Editing a nanobody against a FeoA-like protein

This site posed a problem of mixed chemistry: a binder had to accommodate a helix bearing both positive charges and leucines, a strand offering backbone hydrogen bonds, and a loop presenting proline and phenylalanine rings. The target was a ferrous iron transporter FeoA-like domain-containing protein from Eubacteriales, and the binder was a 120-residue nanobody.

Target sequence: MSLSDLQIGQSGVIQSISGNEKLAKRLLALGCLEGTEVKLKARSPFKDPLIITFRGFDLAIRKNDAKNIILA

Starting nanobody: EVQLVESGGGLVQPGRSLTLSCAASGFAVSIDIMGWYRQAPGKQRELVAAIYGGRTYYIDSVRGRFTISRDNAKNSIYLQMNSLRPEDTALYYCARIPNLGGDSVALVYWGQGTQVTVSS

Predicted structure:
């Protein structure tokens, strides 16, 4: 199950971030790493990007990049 | 510094109208996706309407009653809400959703919200 599979209001815990080093470095700089709980807060009006919440941050992330974030 | 300030909310009777305003600073409202979301107590935040370039979007429950617009000169967006119903009661948020372009992830910005209450 990836981050892109969440429903609005659903949470998951990051198991791995792979396939995109730039994304992984950016998320790490924000403290978003394996074991971090993330929640799908909202969708954009045009279905891409996704809006997620973790540790009080609201982030826009591309749907295709969200597929690389595997949830436990 | 990105800032979004909503105004125009209030207490109104069913069937009446309100206009919400969102004044933006630190970016041009024409560049990114701009949207109105709403959240009732105990509910999840839901999309209401959005504008990007010449395109607009509305959820089915507000289509035909609500109109989103943009004024680039005032760097503002608006939500005209007609034929208000009790189920429209919520805290309404202006949102800037980044057009990610070459970026993989970027911050979403929200205003503090303006309360709309529709009640007799």
């Amino acid at each position: 199950m990836s981050l892109s599979d969440l429903q609005i209001g659903q949470s998951g815990v990051i198991q791995s971030i792979s396939g995109n080093e730039k994304l992984a470095k950016r998320l790490l700089a924000l403290g978003c790493l394996e074991g971090t709980e993330v929640k799908l807060k909202a969708r954009s009006p045009f279905k891409d990007p996704l809006i997620i919440t973790f540790r009080g941050f609201d982030l826009a992330i591309r749907k295709n990049d969200a597929k690389n974030i595997i949830l436990a | 510094e990105v800032q979004l300030v909503e105004s125009g909310g209030g207490l109104v009777q069913p069937g009446r109208s309100l206009t919400l305003s969102c004044a933006a600073s630190g970016f041009a409202v024409s560049i990114d996706i701009m949207g109105w979301y709403r959240q009732a107590p105990g509910k999840q935040r839901e999309l209401v309407a959005a504008i990007y370039g010449g395109r607009t979007y509305y959820i089915d429950s507000v289509r035909g009653r609500f109109t989103i617009s943009r004024d680039n000169a005032k760097n503002s967006i608006y939500l005209q809400m007609n034929s208000l119903r009790p189920e429209d009661t919520a805290l309404y948020y202006c949102a800037r959703i980044p057009n990610l372009g070459g970026d993989s992830v970027a911050l979403v910005y929200w205003g503090q919200g303006t309360q709309v209450t529709v009640s007799s």

All structures and binding changes were computed, and none was measured experimentally. Residues are numbered sequentially along each chain, not by an antibody scheme.

In the starting model, the nanobody's third binding loop, CDR3, paired its backbone with target Asp58 and Ala60 and reached the helix at Leu23 and Arg26. CDR1, CDR2 and part of the framework gathered around target Pro45 and Phe46. This design was the first running best. Every edit below was made to the nanobody, and each variant was built from and compared with the running best.

1. With Tyr57His in CDR2 and Asp103Glu and Ser104Pro in CDR3, the modelled interface improved. His57 kept the tyrosine's contacts with target Pro45 and Phe46. The longer Glu103 formed a salt bridge to target Arg26 while retaining a backbone hydrogen bond to Arg62, and Pro104 met target Lys22 as well as Leu23. Proline may also have stiffened the loop, but no edit could be credited alone. All three were carried forward.

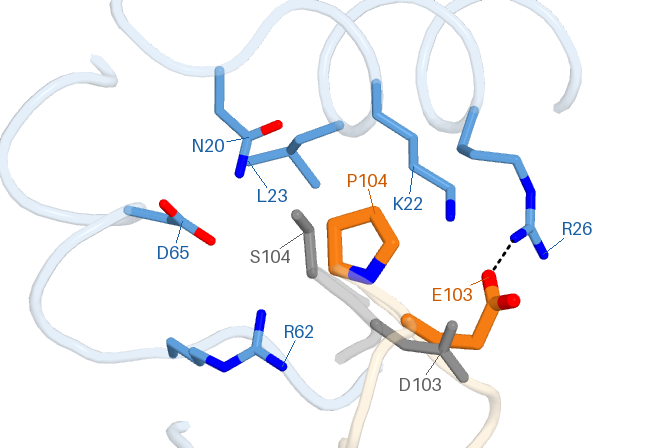
Ser104Pro and Asp103Glu, with old side chains in gray, new ones in orange and target residues, including Lys22, Leu23, Arg26 and Arg62, in blue. Throughout, dashed lines are the polar contacts of just the one model drawn; the text goes by what most predictions agree on, which may be fewer bonds.

2. Leu100Tyr and Val105Trp, both in CDR3, decreased predicted affinity. Leu100 had rested against target Ala60, Ile61 and Arg62, whereas tyrosine made only a backbone hydrogen bond to Arg62. Trp105 reached target Leu27 and Leu30 but left Leu23. The larger rings probably displaced the loop, and neither was kept.

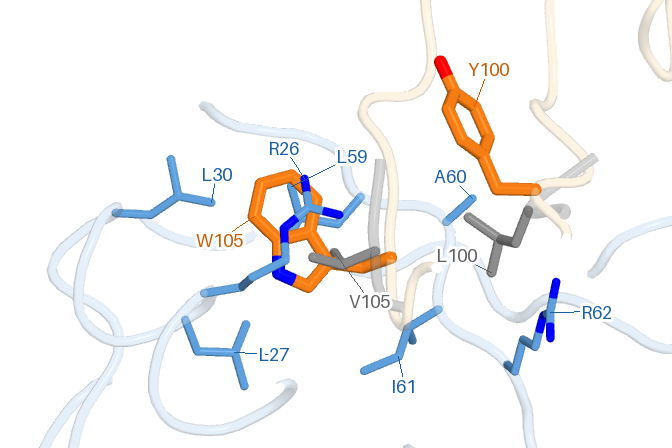
Val105Trp and Leu100Tyr with target Arg26, Leu27, Leu30 and Leu59 through Arg62.

3. Ala50Leu in CDR2 and Leu107Thr in CDR3 were predicted to diminish binding. Leu50 touched target Pro45 and Phe46 just as alanine had, but binder Tyr37 and Leu47 lost contacts with that loop, suggesting crowding. The shorter, more polar Thr107 only grazed target Leu59, which leucine had pressed against. The running best stood.

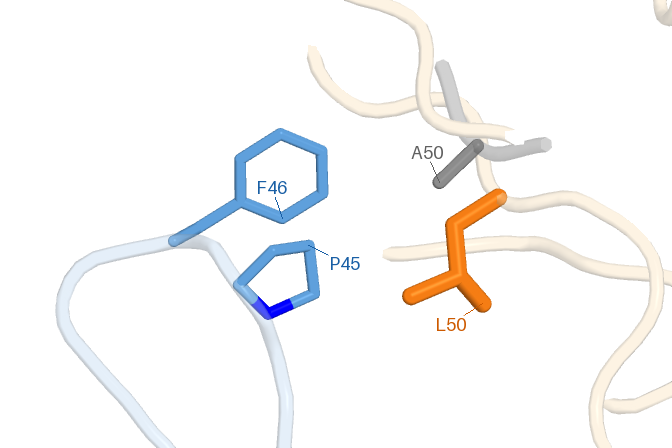
Ala50Leu with target Pro45 and Phe46.

4. Ile97Thr and Gly101Glu in CDR3 left predicted affinity about the same. Thr97 exchanged nonpolar contacts with target Pro49 and Ile51 for contact with Ser44. Glu101 gained a salt bridge to target Lys47 but lost glycine's backbone hydrogen bond to Arg62. Gains and losses may have cancelled, and the variant was set aside.

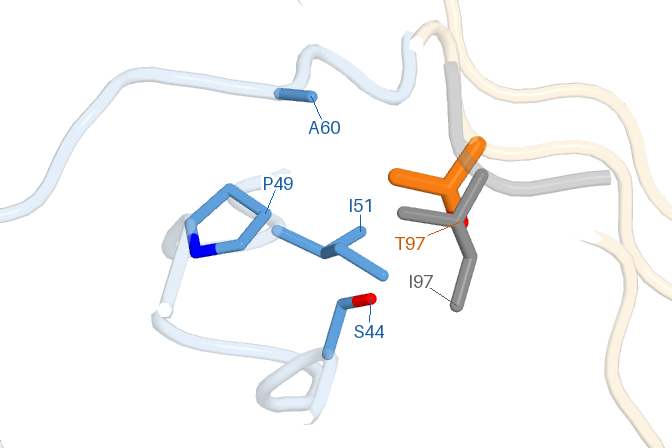
Ile97Thr with target Ser44, Pro49, Ile51 and Ala60.

5. After Pro98Trp and Glu103Asp in CDR3, the modelled interface deteriorated sharply. Pro98 had lain against target Ala60, and Glu103 had paired with target Arg26. The variant could not be placed reliably, so its contacts were unknown. Replacing a compact, rigid proline with tryptophan may have disrupted the loop, although this pair alone could not show that. Both edits were dropped.

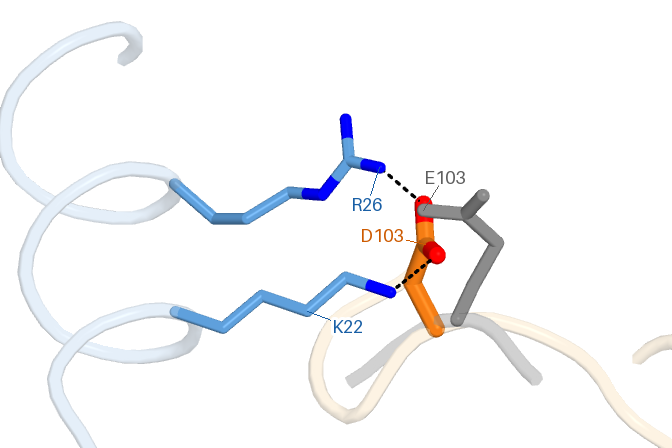
Glu103Asp with target Lys22 and Arg26.

6. Gly102Tyr and Ala106Gly in CDR3 made little difference to the modelled interface. Position 102 remained at the fringe of target Lys22 and Arg62. Gly106 preserved the hydrogen bond to target Ala60, which joined two backbones and needed no side chain. The running best was unchanged.

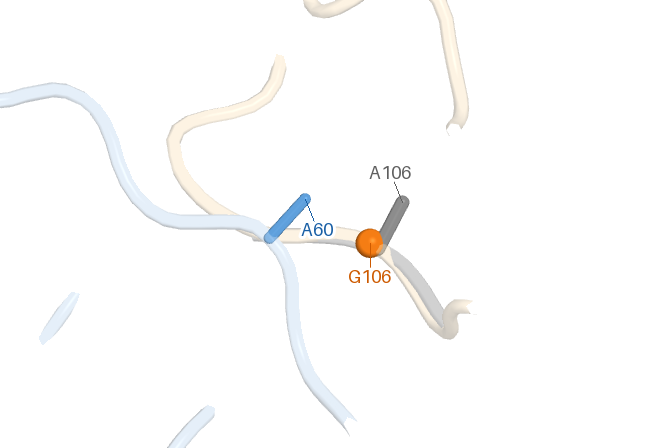
Ala106Gly with target Ala60.

7. His57Ile in CDR2, with Ile97Leu and Val105Leu in CDR3, greatly decreased predicted affinity. On the target, the histidine had met Pro45 and Phe46, the isoleucine Pro49 and Ile51, and the valine Leu23, Arg26, Leu59 and Ile61. No dependable pose remained to explain the loss. The CDR3 edits preserved hydrophobicity, so altered shape or the missing ring at binder position 57 may have mattered. None was kept.

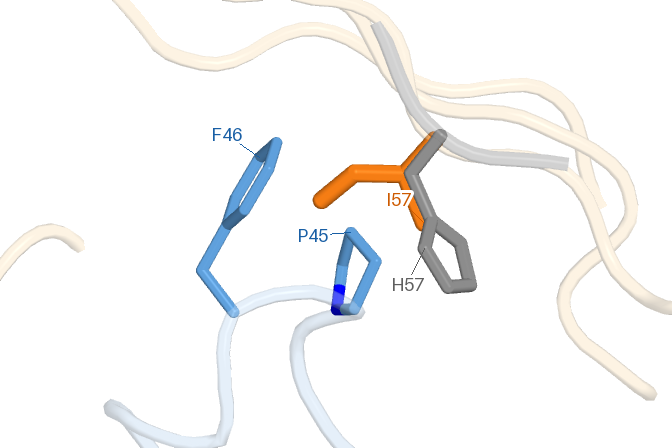
His57Ile with target Pro45 and Phe46, the variant overlaid on the earlier design's pose.

8. His57Met and Ile97Phe were predicted to diminish binding severely, again leaving the nanobody's placement uncertain. Phenylalanine may have been too bulky beside target Pro49 and Ile51, or flexible methionine a poor substitute for a ring against target Pro45 and Phe46. Both positions had also changed in the previous variant, so these explanations stayed entangled. The edits were discarded.

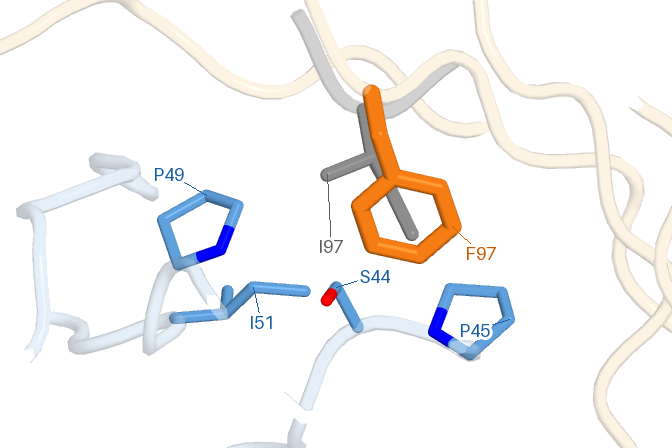
Ile97Phe with target Ser44, Pro45, Pro49 and Ile51.

9. With Gly101Thr and Val105Thr in CDR3, predicted affinity held roughly steady. Thr105, similar to valine in shape, stayed against target Leu23 and Arg26 and traded contacts with Leu59 and Ile61 for a hydrogen bond to the Ala60 backbone. Thr101 lost the backbone bond to target Arg62, and binder Glu103 lost its salt bridge. Position 105 seemed to tolerate polarity in a compact side chain, but neither edit was adopted.

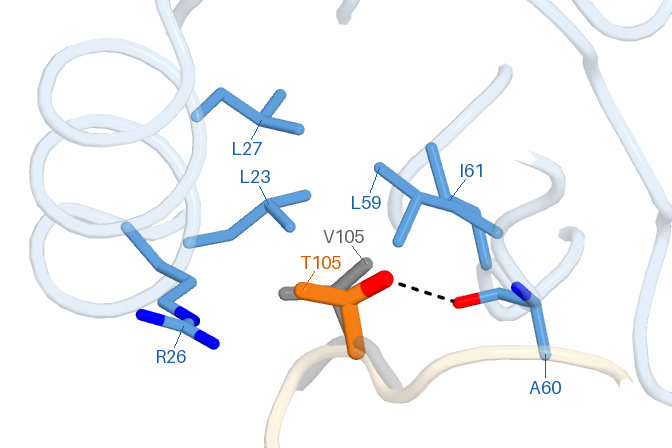
Val105Thr with target Leu23, Arg26, Leu27 and Leu59 through Ile61.

10. Ala106Gly and Leu107Phe in CDR3 were predicted to boost binding. Phe107 kept leucine's contact with target Leu59 and added target Phe57, extending the hydrophobic contact along the strand. Gly106 maintained the backbone bond to target Ala60. Since the glycine had appeared in a neutral variant, the aromatic ring was the likelier contributor. Both edits entered the running best.

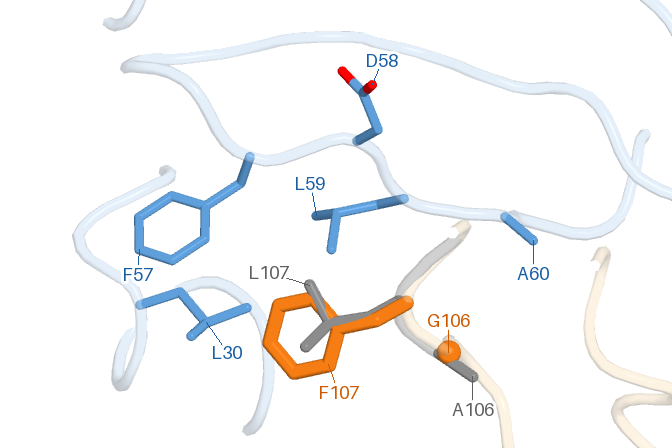
Leu107Phe and Ala106Gly with target Leu30 and Phe57 through Ala60.

11. Tyr52Arg and Thr56Ile in CDR2, together with Gly102Tyr in CDR3, increased predicted affinity. Arg52 leaned on target Phe46 as tyrosine had, position 56 had no consistent partner before or after, and position 102 still only brushed target Lys22 and Arg62. The contacts did not explain the gain. All three edits were carried forward.

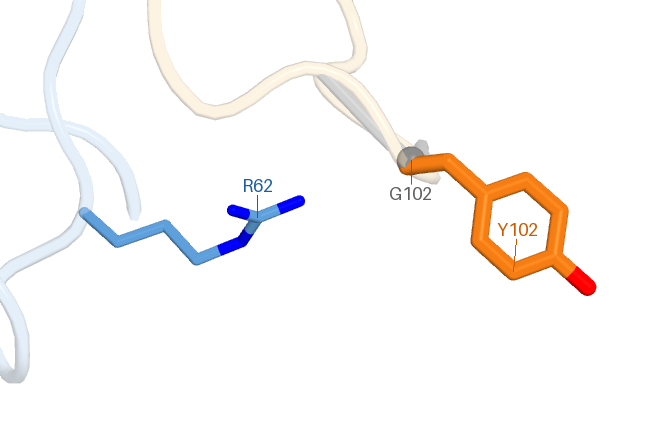
Gly102Tyr with target Arg62.

12. Tyr102Asp, Phe107Glu and Val108Lys in CDR3 made the modelled interface deteriorate drastically. Tyr102 had been peripheral, but Phe107 had covered target Leu30, Phe57 and Leu59, and Val108 had nestled against target Ile51 and Asp58 through Ala60. No trustworthy pose emerged. Burying charges on this largely nonpolar surface would probably cost them their hydration with little return. The variant was rejected.

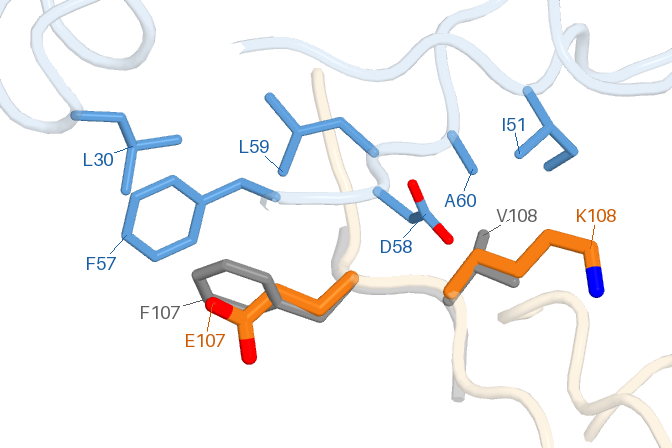
Val108Lys and Phe107Glu with target Leu30, Ile51 and Phe57 through Ala60.

13. With Ile56Thr in CDR2 and Phe107Met in CDR3, predicted affinity decreased. Neither residue at position 56 engaged the target steadily. Met107 lost target Leu30 and only skimmed Phe57 and Leu59, suggesting that a broad, rigid ring suited this patch better than a flexible hydrophobic chain. Ile56 and Phe107 stayed.

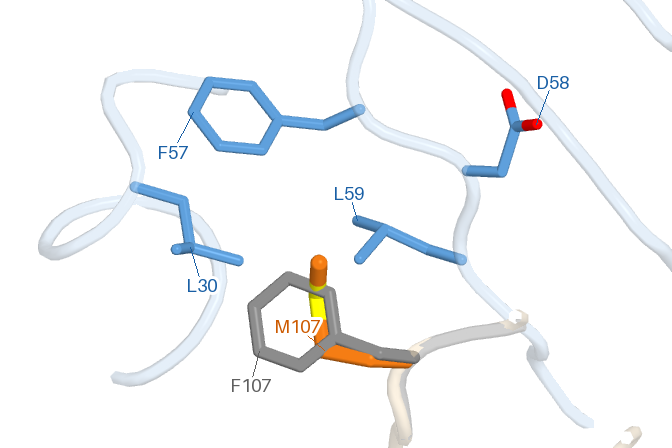
Phe107Met with target Leu30, Phe57, Asp58 and Leu59.

14. His57Phe in CDR2 and Glu103Ala in CDR3 left predicted binding essentially unchanged. The new ring retained target Phe46 but not Pro45. Ala103 gave up salt bridges to target Lys22 and Arg26 while keeping the backbone bond to Arg62. Those charge pairs therefore seemed dispensable, unless the other edit compensated. The running best was retained.

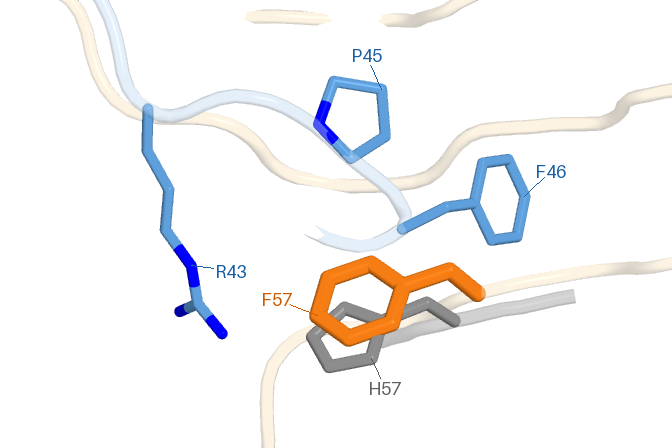
His57Phe with target Arg43, Pro45 and Phe46.

15. Tyr102Gly and Glu103Asp, both returns to starting CDR3 residues, had little effect on predicted affinity. The shorter Asp103 paired with target Arg26 but no longer with Lys22, which instead bonded to the binder's Gly102 backbone. This tolerance of aspartate pointed to Pro98Trp as the likelier problem in variant 5. Neither reversion was kept.

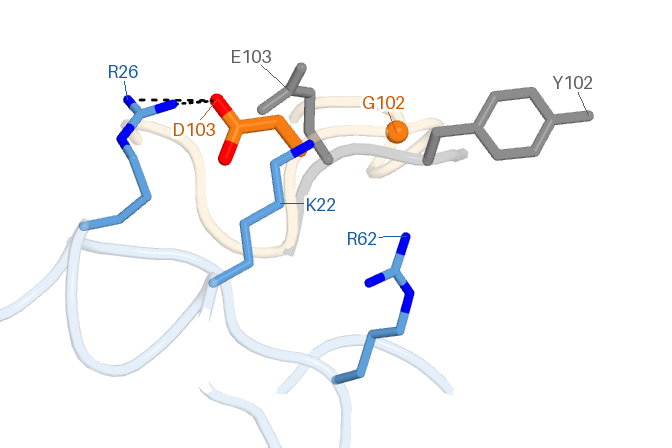
Glu103Asp and Tyr102Gly with target Lys22, Arg26 and Arg62.

16. When Arg55Leu in CDR2 was combined with Gly106Tyr in CDR3, the modelled interface deteriorated. Position 55 still touched target Phe46 and position 106 still bonded to the target Ala60 backbone, but binder Pro98 lost its contact with that alanine. Tyrosine may have crowded the loop, though the loss of arginine could also have mattered. Both edits were dropped.

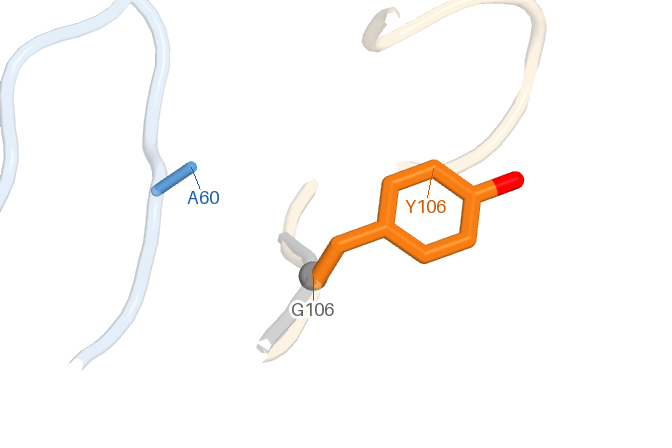
Gly106Tyr with target Ala60.

17. Arg52Glu in CDR2 and Gly101Lys in CDR3 increased predicted affinity. Position 52 stayed against target Phe46 despite its reversed charge, and binder Ile33 regained contact with target Pro45. Lys101 lost the backbone bond to target Arg62 and found no lasting partner. Neither new charge formed a salt bridge, so the contacts explained little. This variant became the running best.

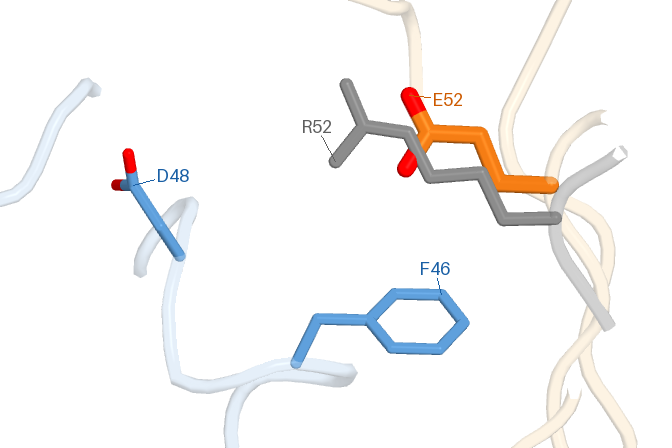
Arg52Glu with target Phe46 and Asp48.

18. Glu52Ala, Arg55Leu and His57Tyr, all in CDR2, were predicted to diminish binding. Each position kept its contact with target Phe46, and Tyr57 added target Pro45, leaving the decline unexplained by contacts. Arg55Leu had now appeared in two unfavorable variants, though never alone. These edits were not adopted.

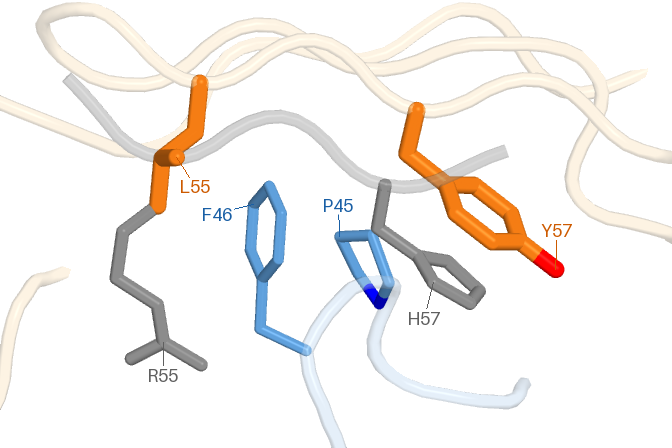
His57Tyr and Arg55Leu with target Pro45 and Phe46.

The overall best was variant 17, whose modelled interface was greatly improved over the start and was predicted with confidence. It carried Tyr52Glu, Thr56Ile, Tyr57His, Gly101Lys, Gly102Tyr, Asp103Glu, Ser104Pro, Ala106Gly and Leu107Phe.

Final nanobody: EVQLVESGGGLVQPGRSLTLSCAASGFAVSIDIMGWYRQAPGKQRELVAAIEGGRIHYIDSVRGRFTISRDNAKNSIYLQMNSLRPEDTALYYCARIPNLKYEPVGFVYWGQGTQVTVSS

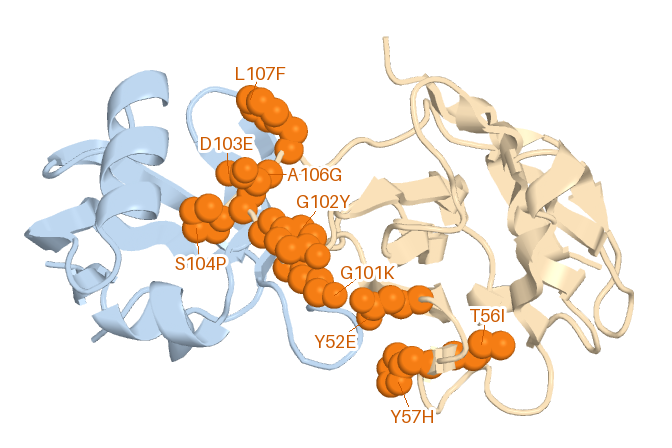
The whole final complex, with the target in pale blue, the nanobody in pale orange and side chains that differ from the start as orange spheres.

Against this target, the predictions favored a CDR3 that paired its backbone with the target strand through binder positions 106 and 108 and surrounded that pairing with well-fitted nonpolar side chains. On the binder, that meant a small residue at 106, phenylalanine at 107, valine at 108 and a compact branched residue at 105, supported by Ile97, Pro98 and Leu100. Binder Pro104 and Glu103 faced the basic helix, although the salt bridges appeared optional. Around target Pro45 and Phe46, the favored designs had a ring at binder position 57, a small Ala50 and Arg55, while position 52 accepted either charge.

The predictions disfavored variants with charges at binder positions 107 and 108, a non-aromatic chain at 57, or added bulk at 50, 97, 98, 100, 105 or 106. Because the edits came in groups, each of these preferences remained an inference, but together they favored close shape matching over additional charge pairs.